# Antibody Fv variants against a bacterial disulfide oxidoreductase

Target sequence: MNNSGPITADMTIAEVLQRYPEAEKTLDKYKLHCVGCEVASLETVAVGAATHGVEDLQELLKDLNAAINS

Starting Fv, with each chain numbered sequentially: VH: EVQLVESGGGLVKPGGSLRLSCAASGFTFSKNWMNWVRQAPGKGLEWVGRIDIKARGYPTDYAAPVKGRFTISRDDSKNTLYLQMNSLKSEDTAVYYCTTNAPQYPGVLRFAYWGQGTLVTVSS VL: QSVLTQPPSVSGAPGQRVTISCTGSSSILNDYTTVYWYQQLPGTAPKLIIYGNDQRPSGVPDRFSASKSGPSASLAITGLQAEDEADYYCQSNDYSRGIKVVFGTGTKVTVL

A model of the two together, with the target as the first chain:
């Protein structure tokens, strides 16, 4: 059963990290969060995915929600 | 304190052109995505298009019915959003709103602030 | 083009609960999309009343609530009051062809 979590495409990276600090490693894996990358944190998950070459937005969202449900 | 005031609406014949303006105040205009939304009389809301900020090169996107005919631009020095409408058709008749989100979330596509709208009527 | 479908109208007596559905294809309404709701009083611009699927902006009464499950979202108004008579729109964003904004077809709420 796929986890349908509270992290959605329209949340900003900053909002995700504020609400769910445990998502940080997953964001790092997808290159959506790095030390000193403040501009990326103002983007939504969807915009960040498009901007940083993430091909499968649904897989990213699934991974993010899996990270916060453990 | 955020204000958006549209102007430039009026009566125009099919095939004509019209330019709408939206004067903004009460927030840092240059850091916000800006959008146009229209509403034909007695009908629902329809997104027209969006313009992004200078830091990303002002990219635009448009709904299919207006693409190629409408152009969104902005002048950050004047805190003003524009909609250039060319090759107007009767189905473009609508109230046109400029809209944006709260300044803390400039890249989130939801519409926290709306102007009062300006009416465009395309009729023979 | 993607469509978010709402009933054209719903009605209720003062004090009652009404609900408004919003449905769409999986490309626009799924587990990872976000639904927003707007109230439009007659002759006025729309007002954002729900964001983030179920969150209320400051100043919106708690008798407005919303939920989303699968291909469906719903707005509920409890304790219906005369001033709730308005048009209501859902909105989501379509990520399948760039990032396009899609509004629902709209629902007129009538207070009897």
């Amino acid at each position: 059963m796929n986890n349908s979590g509270p992290i959605t495409a329209d949340m900003t990276i900053a909002e995700v990290l504020q609400r769910y600090p445990e998502a940080e490693k997953t964001l790092d894996k997808y290159k959506l969060h790095c030390v000193g990358c403040e501009v990326a944190s103002l983007e939504t998950v969807a915009v960040g995915a498009a901007t940083h070459g993430v091909e499968d937005l649904q897989e990213l969202l699934k991974d993010l929600n899996a990270a916060i449900n453990s | 304190e955020v204000q958006l005031v549209e102007s430039g609406g009026g009566l125009v014949k099919p095939g004509g052109s019209l330019r709408l303006s939206c004067a903004a105040s009460g927030f840092t205009f240059s850091k916000n995505w800006m959008n146009w939304v229209r509403q034909a009389p007695g009908k629902g809301l329809e997104w027209v298009g969006r313009i992004d900020i200078k830091a990303r090169g002002y990219p635009t996107d448009y709904a299919a019915p207006v693409k190629g005919r409408f152009t969104i631009s902005r002048d950050d020095s004047k805190n003003t959003l524009y909609l250039q409408m060319n090759s107007l058709k009767s189905e473009d008749t609508a109230v046109y709103y400029c809209t944006t989100n709260a300044p803390q979330y400039p890249g989130v596509l939801r519409f926290a602030y709306w102007g009062q709208g300006t009416l465009v009527t395309v009729s023979s | 083009q993607s469509v978010l479908t709402q009933p054209p109208s719903v009605s209720g007596a003062p004090g009652q609960r009404v609900t408004i559905s919003c449905t769409g294809s999986s490309s626009i309404l799924n587990d990872y999309t976000t639904v927003y709701w707007y109230q439009q009083l007659p002759g006025t611009a729309p007002k954002l009343i729900i964001y983030g699927n179920d969150q209320r902006p400051s100043g919106v009464p708690d008798r407005f609530s919303a939920s989303k499950s699968g291909p469906s979202a719903s707005l509920a108004i409890t304790g219906l009051q005369a001033e709730d008579e308005a048009d209501y729109y859902c909105q989501s964003n379509d990520y399948s062809r760039g990032i396009k904004v899609v509004f629902g077809t709209g629902t007129k709420v009538t207070v009897l």

All structures and effects on binding described here are computed by a model, and none is measured.

## VL CDR1 and VH CDR3

The first variant has glutamate in place of VL Asp31 and leucine in place of VL Tyr32, neither of which has definable contacts because the starting Fv cannot be placed reliably on the target. Predicted binding is weaker. The variant's position is also uncertain, so contacts offer no explanation, and the starting design remains the running best.

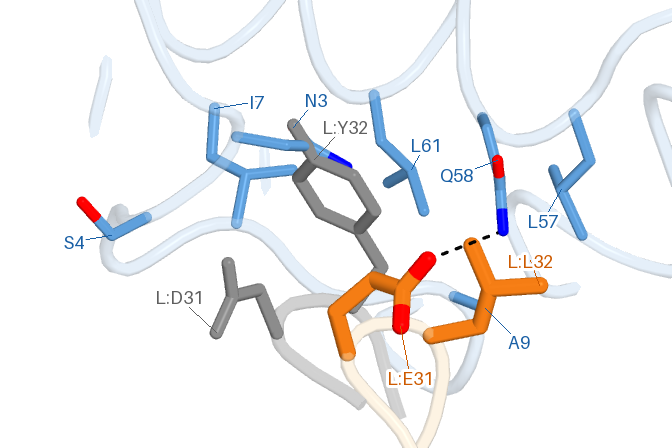
Glu31 and Leu32 in VL near target Ile7, Ala9 and Leu61, with old side chains gray, new ones orange and target residues blue. Throughout, dashed lines are the polar contacts of just the one model drawn; the text counts only contacts that most of the models share.

The next variant puts glutamine in place of VH Val108 and aspartate in place of VL Thr34, again with no established contacts to lose. The pair is expected to enhance affinity and becomes the running best. A defined complex now emerges: VH Gln108 hydrogen-bonds to target Glu15 and the backbone of Asp10, and rests against Thr44. VL Asp34 packs and hydrogen-bonds with target Thr8, although it sits near the like charge of Asp10. The new polar contacts plausibly anchor the Fv, but their separate contributions are unknown.

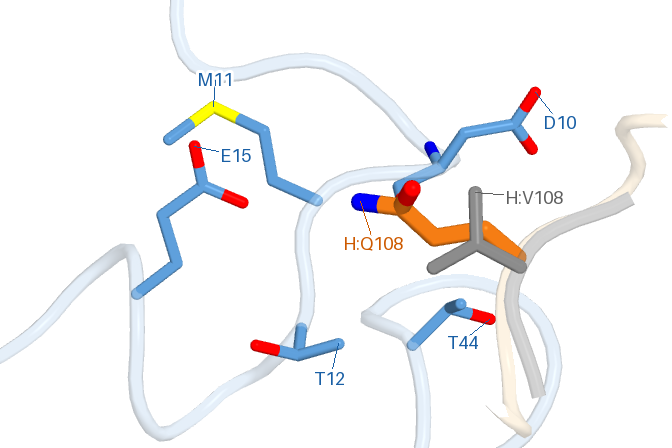
Glutamine in place of VH Val108, with target Asp10, Thr12, Glu15 and Thr44.

## The VL loops and VH CDR2

Lysine in place of VL Asn30, which grazes target Gln58, is combined with phenylalanine in place of VL Asn93, which hydrogen-bonds to target Asp10. This variant is expected to be a much weaker binder than the running best. It has no reliable placement, perhaps because phenylalanine cannot donate a hydrogen bond to the aspartate.

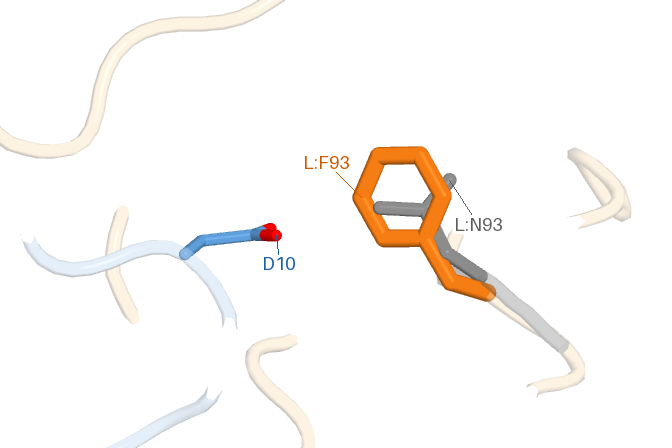
Phenylalanine in place of VL Asn93, overlaid on the earlier pose beside target Asp10.

Lysine in place of VL Asn30 is next paired with glutamate in place of VL Asp31, a residue in faint contact with target Pro6 and Thr8. Predicted binding is far weaker, and the complex is no longer well defined. Such marginal contacts do not explain the loss, though the shared lysine may also have contributed to the preceding result.

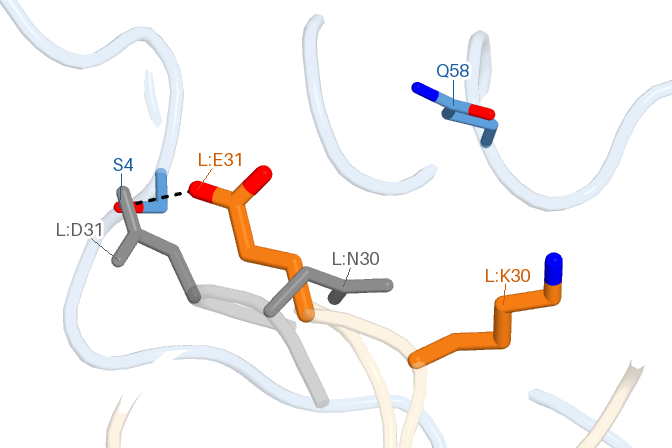
Lys30 and Glu31 in VL, with target Ser4 and Gln58.

VH Arg56 forms a salt bridge with target Glu43 and lies against Val47 and Thr51, whereas VL Asp54 has no persistent contact. Isoleucine in place of the former and tyrosine in place of the latter are together expected to reduce affinity. The binding mode becomes uncertain, probably in part because isoleucine cannot pair with the glutamate's charge.

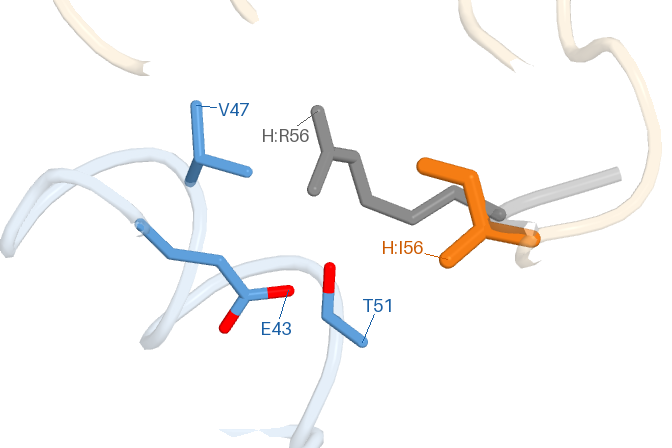
Isoleucine in place of VH Arg56, with target Glu43, Val47 and Thr51.

Another variant has leucine in place of VL Asn93 and tryptophan in place of VL Tyr95. Both original residues hydrogen-bond to target Asp10, and the tyrosine also packs against Ala9, Ala46 and Leu57. The substitutions are expected to reduce affinity sharply. No clear orientation remains; leucine lacks a donor, and tryptophan may fit poorly in the tyrosine's space.

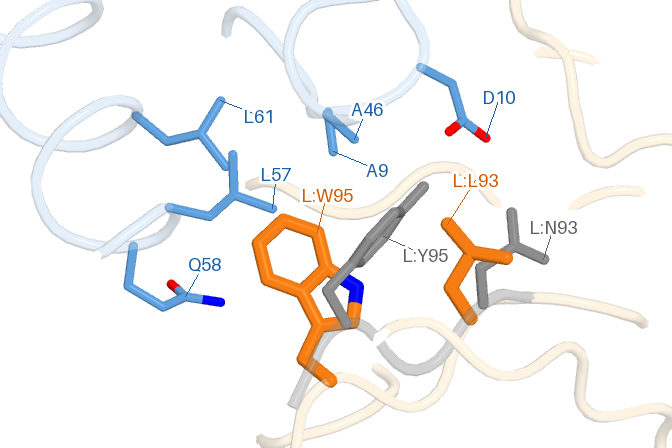
Leu93 and Trp95 in VL, overlaid on the earlier pose with target Ala9, Asp10, Ala46 and Leu57.

Serine in place of VL Asp31, which brushes target Pro6 and Thr8, accompanies leucine in place of VL Asp34, the hydrogen-bond partner of Thr8. A much weaker binder is expected. The model cannot settle on a complex, suggesting that polar bonding at VL position 34 may be worth more than relief from the nearby charge of target Asp10.

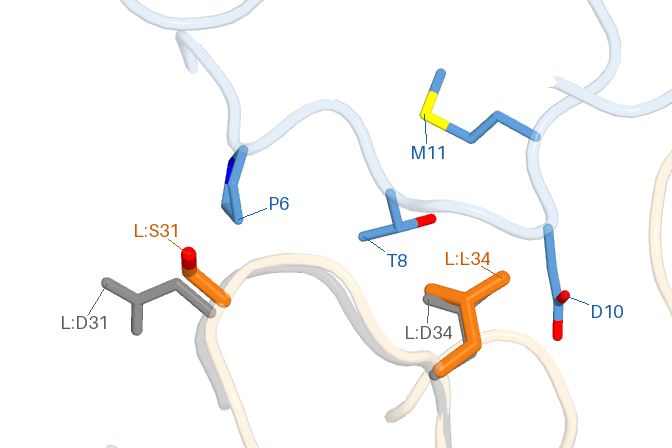
Ser31 and Leu34 in VL, overlaid on the earlier pose with target Pro6, Thr8 and Asp10.

## VL Tyr32, VL Tyr95 and VH Arg56

VL Tyr32 packs against Leu61, Lys62 and Asn65 on a target helix, and its backbone hydrogen-bonds to that of Ala9. Aspartate in place of this tyrosine is tested with asparagine in place of VH Arg56, the partner of target Glu43. Predicted binding is much weaker. The Fv loses its defined position, consistent with removing both a broad packing surface and a salt bridge.

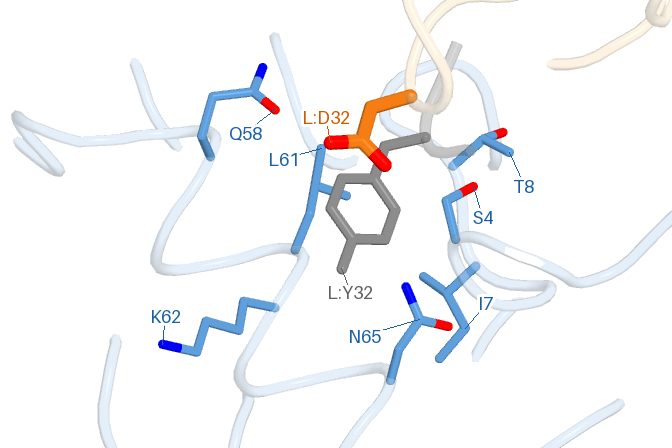
Aspartate in place of VL Tyr32, with target Leu61, Lys62 and Asn65.

Arginine in place of the noncontacting VL Asp54 is combined with lysine in place of VL Tyr95, which lies against target Ala9, Ala46 and Leu57 and bonds to Asp10. This pair is expected to reduce affinity greatly, and its contacts cannot be assigned. Lysine could in principle pair with target Asp10, but it is probably a poor substitute for a ring on the nonpolar patch.

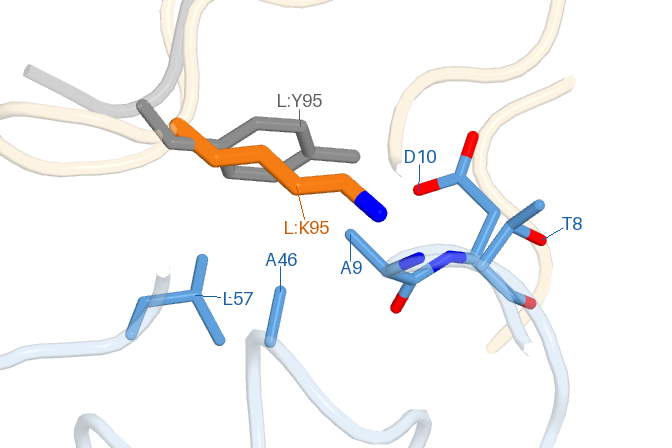
Lysine in place of VL Tyr95, overlaid on the earlier pose with target Ala9, Asp10, Ala46 and Leu57.

Threonine in place of VL Tyr32 and glutamine in place of VL Tyr95 remove the rings that meet target Leu61 and Leu57, respectively. The result is expected to be a far weaker binder. Its placement is unresolved, and the likely cause is that these smaller polar side chains cover less hydrophobic surface.

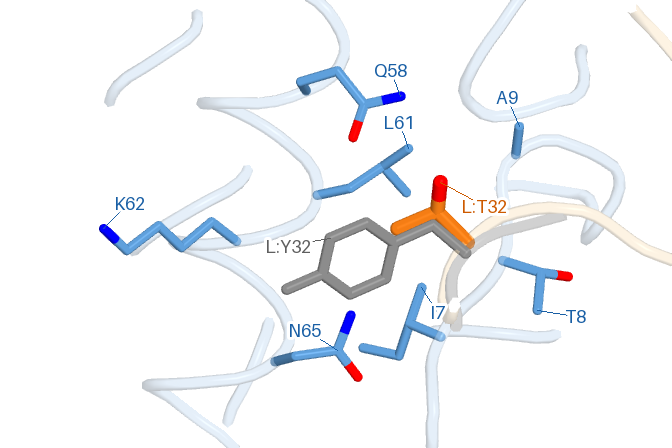
Threonine in place of VL Tyr32, overlaid on the earlier pose with target Ala9, Leu61, Lys62 and Asn65.

Methionine in place of VH Arg56 and arginine in place of VL Tyr32 again alter the contacts with target Glu43 and the Leu61 helix. Predicted binding is considerably weaker, with no dependable pose. Both replacements are long, but length apparently does not make up for the charge of one original residue and the ring of the other. The running best still carries only VH Gln108 and VL Asp34 as substitutions.

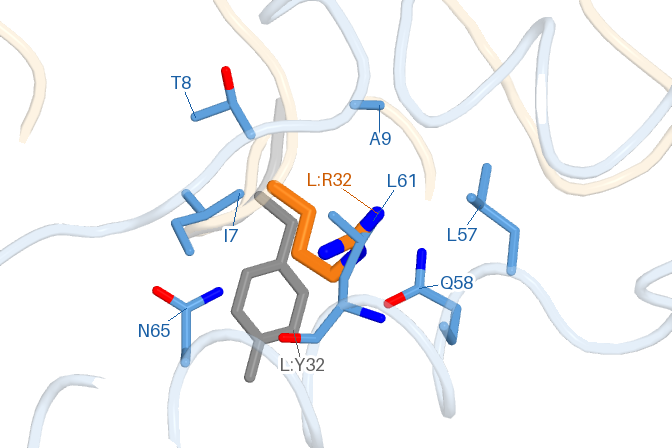
Arginine in place of VL Tyr32, overlaid on the earlier pose with target Gln58, Leu61 and Asn65.

## VH CDR3 and the adjoining loops

Phenylalanine in place of VH Gly107, which lightly contacts target Thr44 and Val47, is paired with isoleucine in place of the noncontacting VL Leu29. Predicted binding is stronger, and both substitutions are carried forward. VH Phe107 packs against target Leu42 and Glu43, while VL Ile29 stays clear of the target. VH Pro106 now also meets Leu42, and target Asp10 gains packing from VH Gln108 and a hydrogen bond from the VH Leu109 backbone. This closer fit probably outweighs the lost contact of VH Arg56 with target Val47 and the lost bond of VL Tyr95 to Asp10.

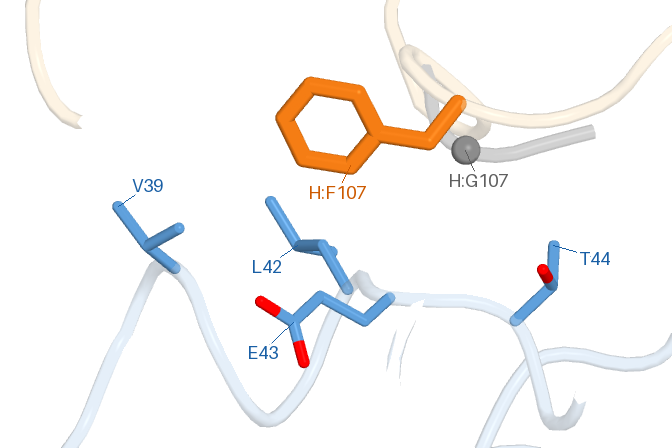
Phenylalanine in place of VH Gly107, with target Val39, Leu42, Glu43 and Thr44.

The following variant has aspartate in place of VH Ala102, which has no lasting contact, and serine in place of VL Thr33, which skims target Thr8. It is expected to be a stronger binder and becomes the running best. Neither position gains a contact. However, VL Asp34 acquires a hydrogen bond to the backbone of target Ala9, gives up its packing on Thr8 and no longer lies close to the charge of Asp10, so the benefit may be indirect.

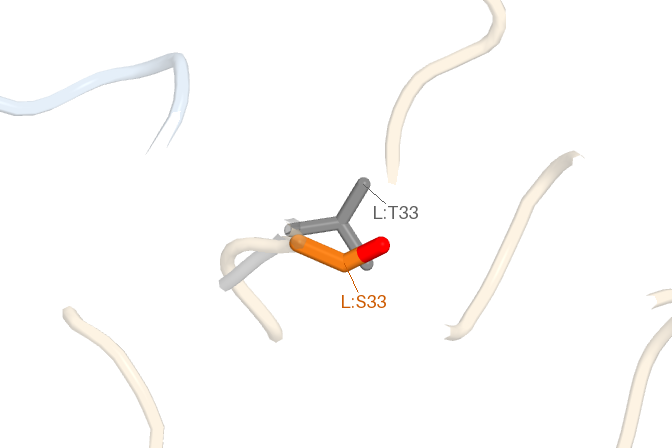
Serine in place of VL Thr33, with no target residue near enough to be drawn.

Alanine in place of VH Asn32, which does not steadily touch the target, is tested with tyrosine in place of VH Phe107, now packed against target Leu42. The combination is expected to reduce affinity substantially and is not retained. The complex becomes ill defined. The added hydroxyl may suit this nonpolar contact poorly, or the alanine may disturb its own loop.

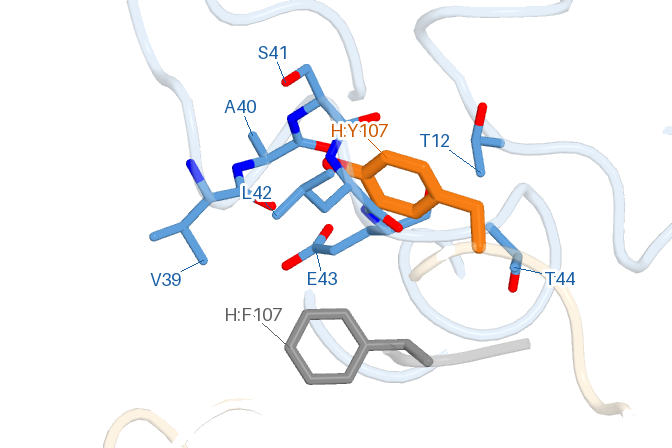
Tyrosine in place of VH Phe107, overlaid on the earlier pose with target Val39, Leu42 and Glu43.

Proline in place of the noncontacting VH Asn101 comes with leucine in place of VL Asp31, still only grazing target Pro6 and Thr8. These substitutions are expected to enhance affinity and join the running best. VL Leu31 packs against target Pro6, and VH Arg56 picks up contact with Thr51. Leucine plausibly matches the nonpolar proline ring better than aspartate, glutamate or serine does. VH Pro101 remains off the target but might stiffen its loop.

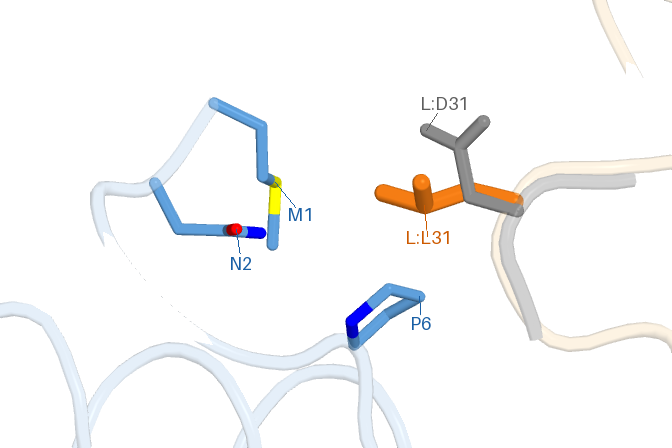
Leucine in place of VL Asp31, with target Met1, Asn2 and Pro6.

Histidine in place of VL Leu31 and glutamine in place of VL Tyr32 change the side chains that cover target Pro6 and the Leu61 helix. Predicted binding is far weaker, so the running best stands. The variant has no trustworthy orientation, probably because two neighboring packing residues become more polar at once.

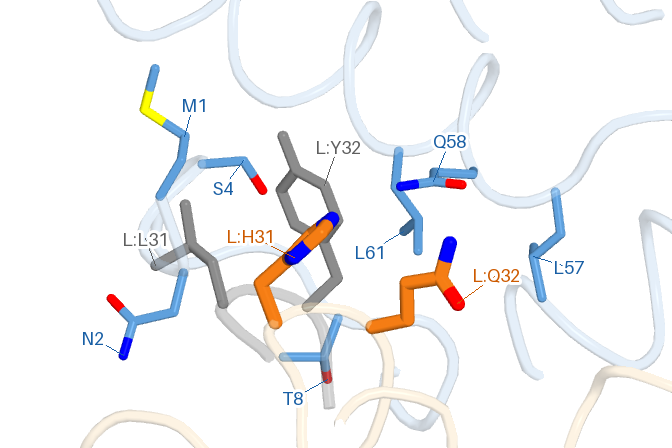
His31 and Gln32 in VL, with target Ser4, Thr8, Gln58 and Leu61.

## The resulting interface

The best design overall carries Pro101, Asp102, Phe107 and Gln108 in VH, and Ile29, Leu31, Ser33 and Asp34 in VL. It is expected to be a much stronger binder than the starting Fv, and its interface is modelled with confidence.

Final sequence: VH: EVQLVESGGGLVKPGGSLRLSCAASGFTFSKNWMNWVRQAPGKGLEWVGRIDIKARGYPTDYAAPVKGRFTISRDDSKNTLYLQMNSLKSEDTAVYYCTTPDPQYPFQLRFAYWGQGTLVTVSS VL: QSVLTQPPSVSGAPGQRVTISCTGSSSIINLYSDVYWYQQLPGTAPKLIIYGNDQRPSGVPDRFSASKSGPSASLAITGLQAEDEADYYCQSNDYSRGIKVVFGTGTKVTVL

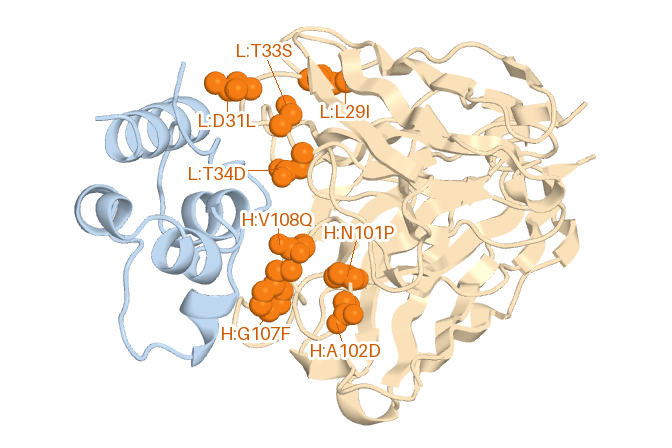
The whole final complex, with the target pale blue, the binder pale orange and side chains that differ from the start as orange spheres.

The predictions favor a polar center flanked by hydrophobic packing. The target loop from Thr8 to Asp10 calls for hydrogen-bond partners, supplied by the side chains of VH Gln108, VL Asp34 and VL Tyr36 and the backbones of VH Leu109 and VL Tyr32. Target Glu43 is best matched by the positive charge of VH Arg56.

Around this center, the predictions favor tyrosine at VL 32 against target Leu61, Lys62 and Asn65, and at VL 95 against Ala9, Ala46 and Leu57. Nonpolar side chains suit the remaining patches: VH Phe107 and Pro106 on target Leu42, VL Leu31 on Pro6, VH Trp33 on Val47, and VL Ile99 on Ala46 and Val47.

They disfavor replacing either of those tyrosines, removing the charge at VH 56, or introducing hydrophobic residues at VL 34 or 93. Lysine at VL 30, polar residues at VL 31 and tyrosine at VH 107 also appear best avoided. Because every variant changes two residues, each of these preferences is an inference from paired substitutions.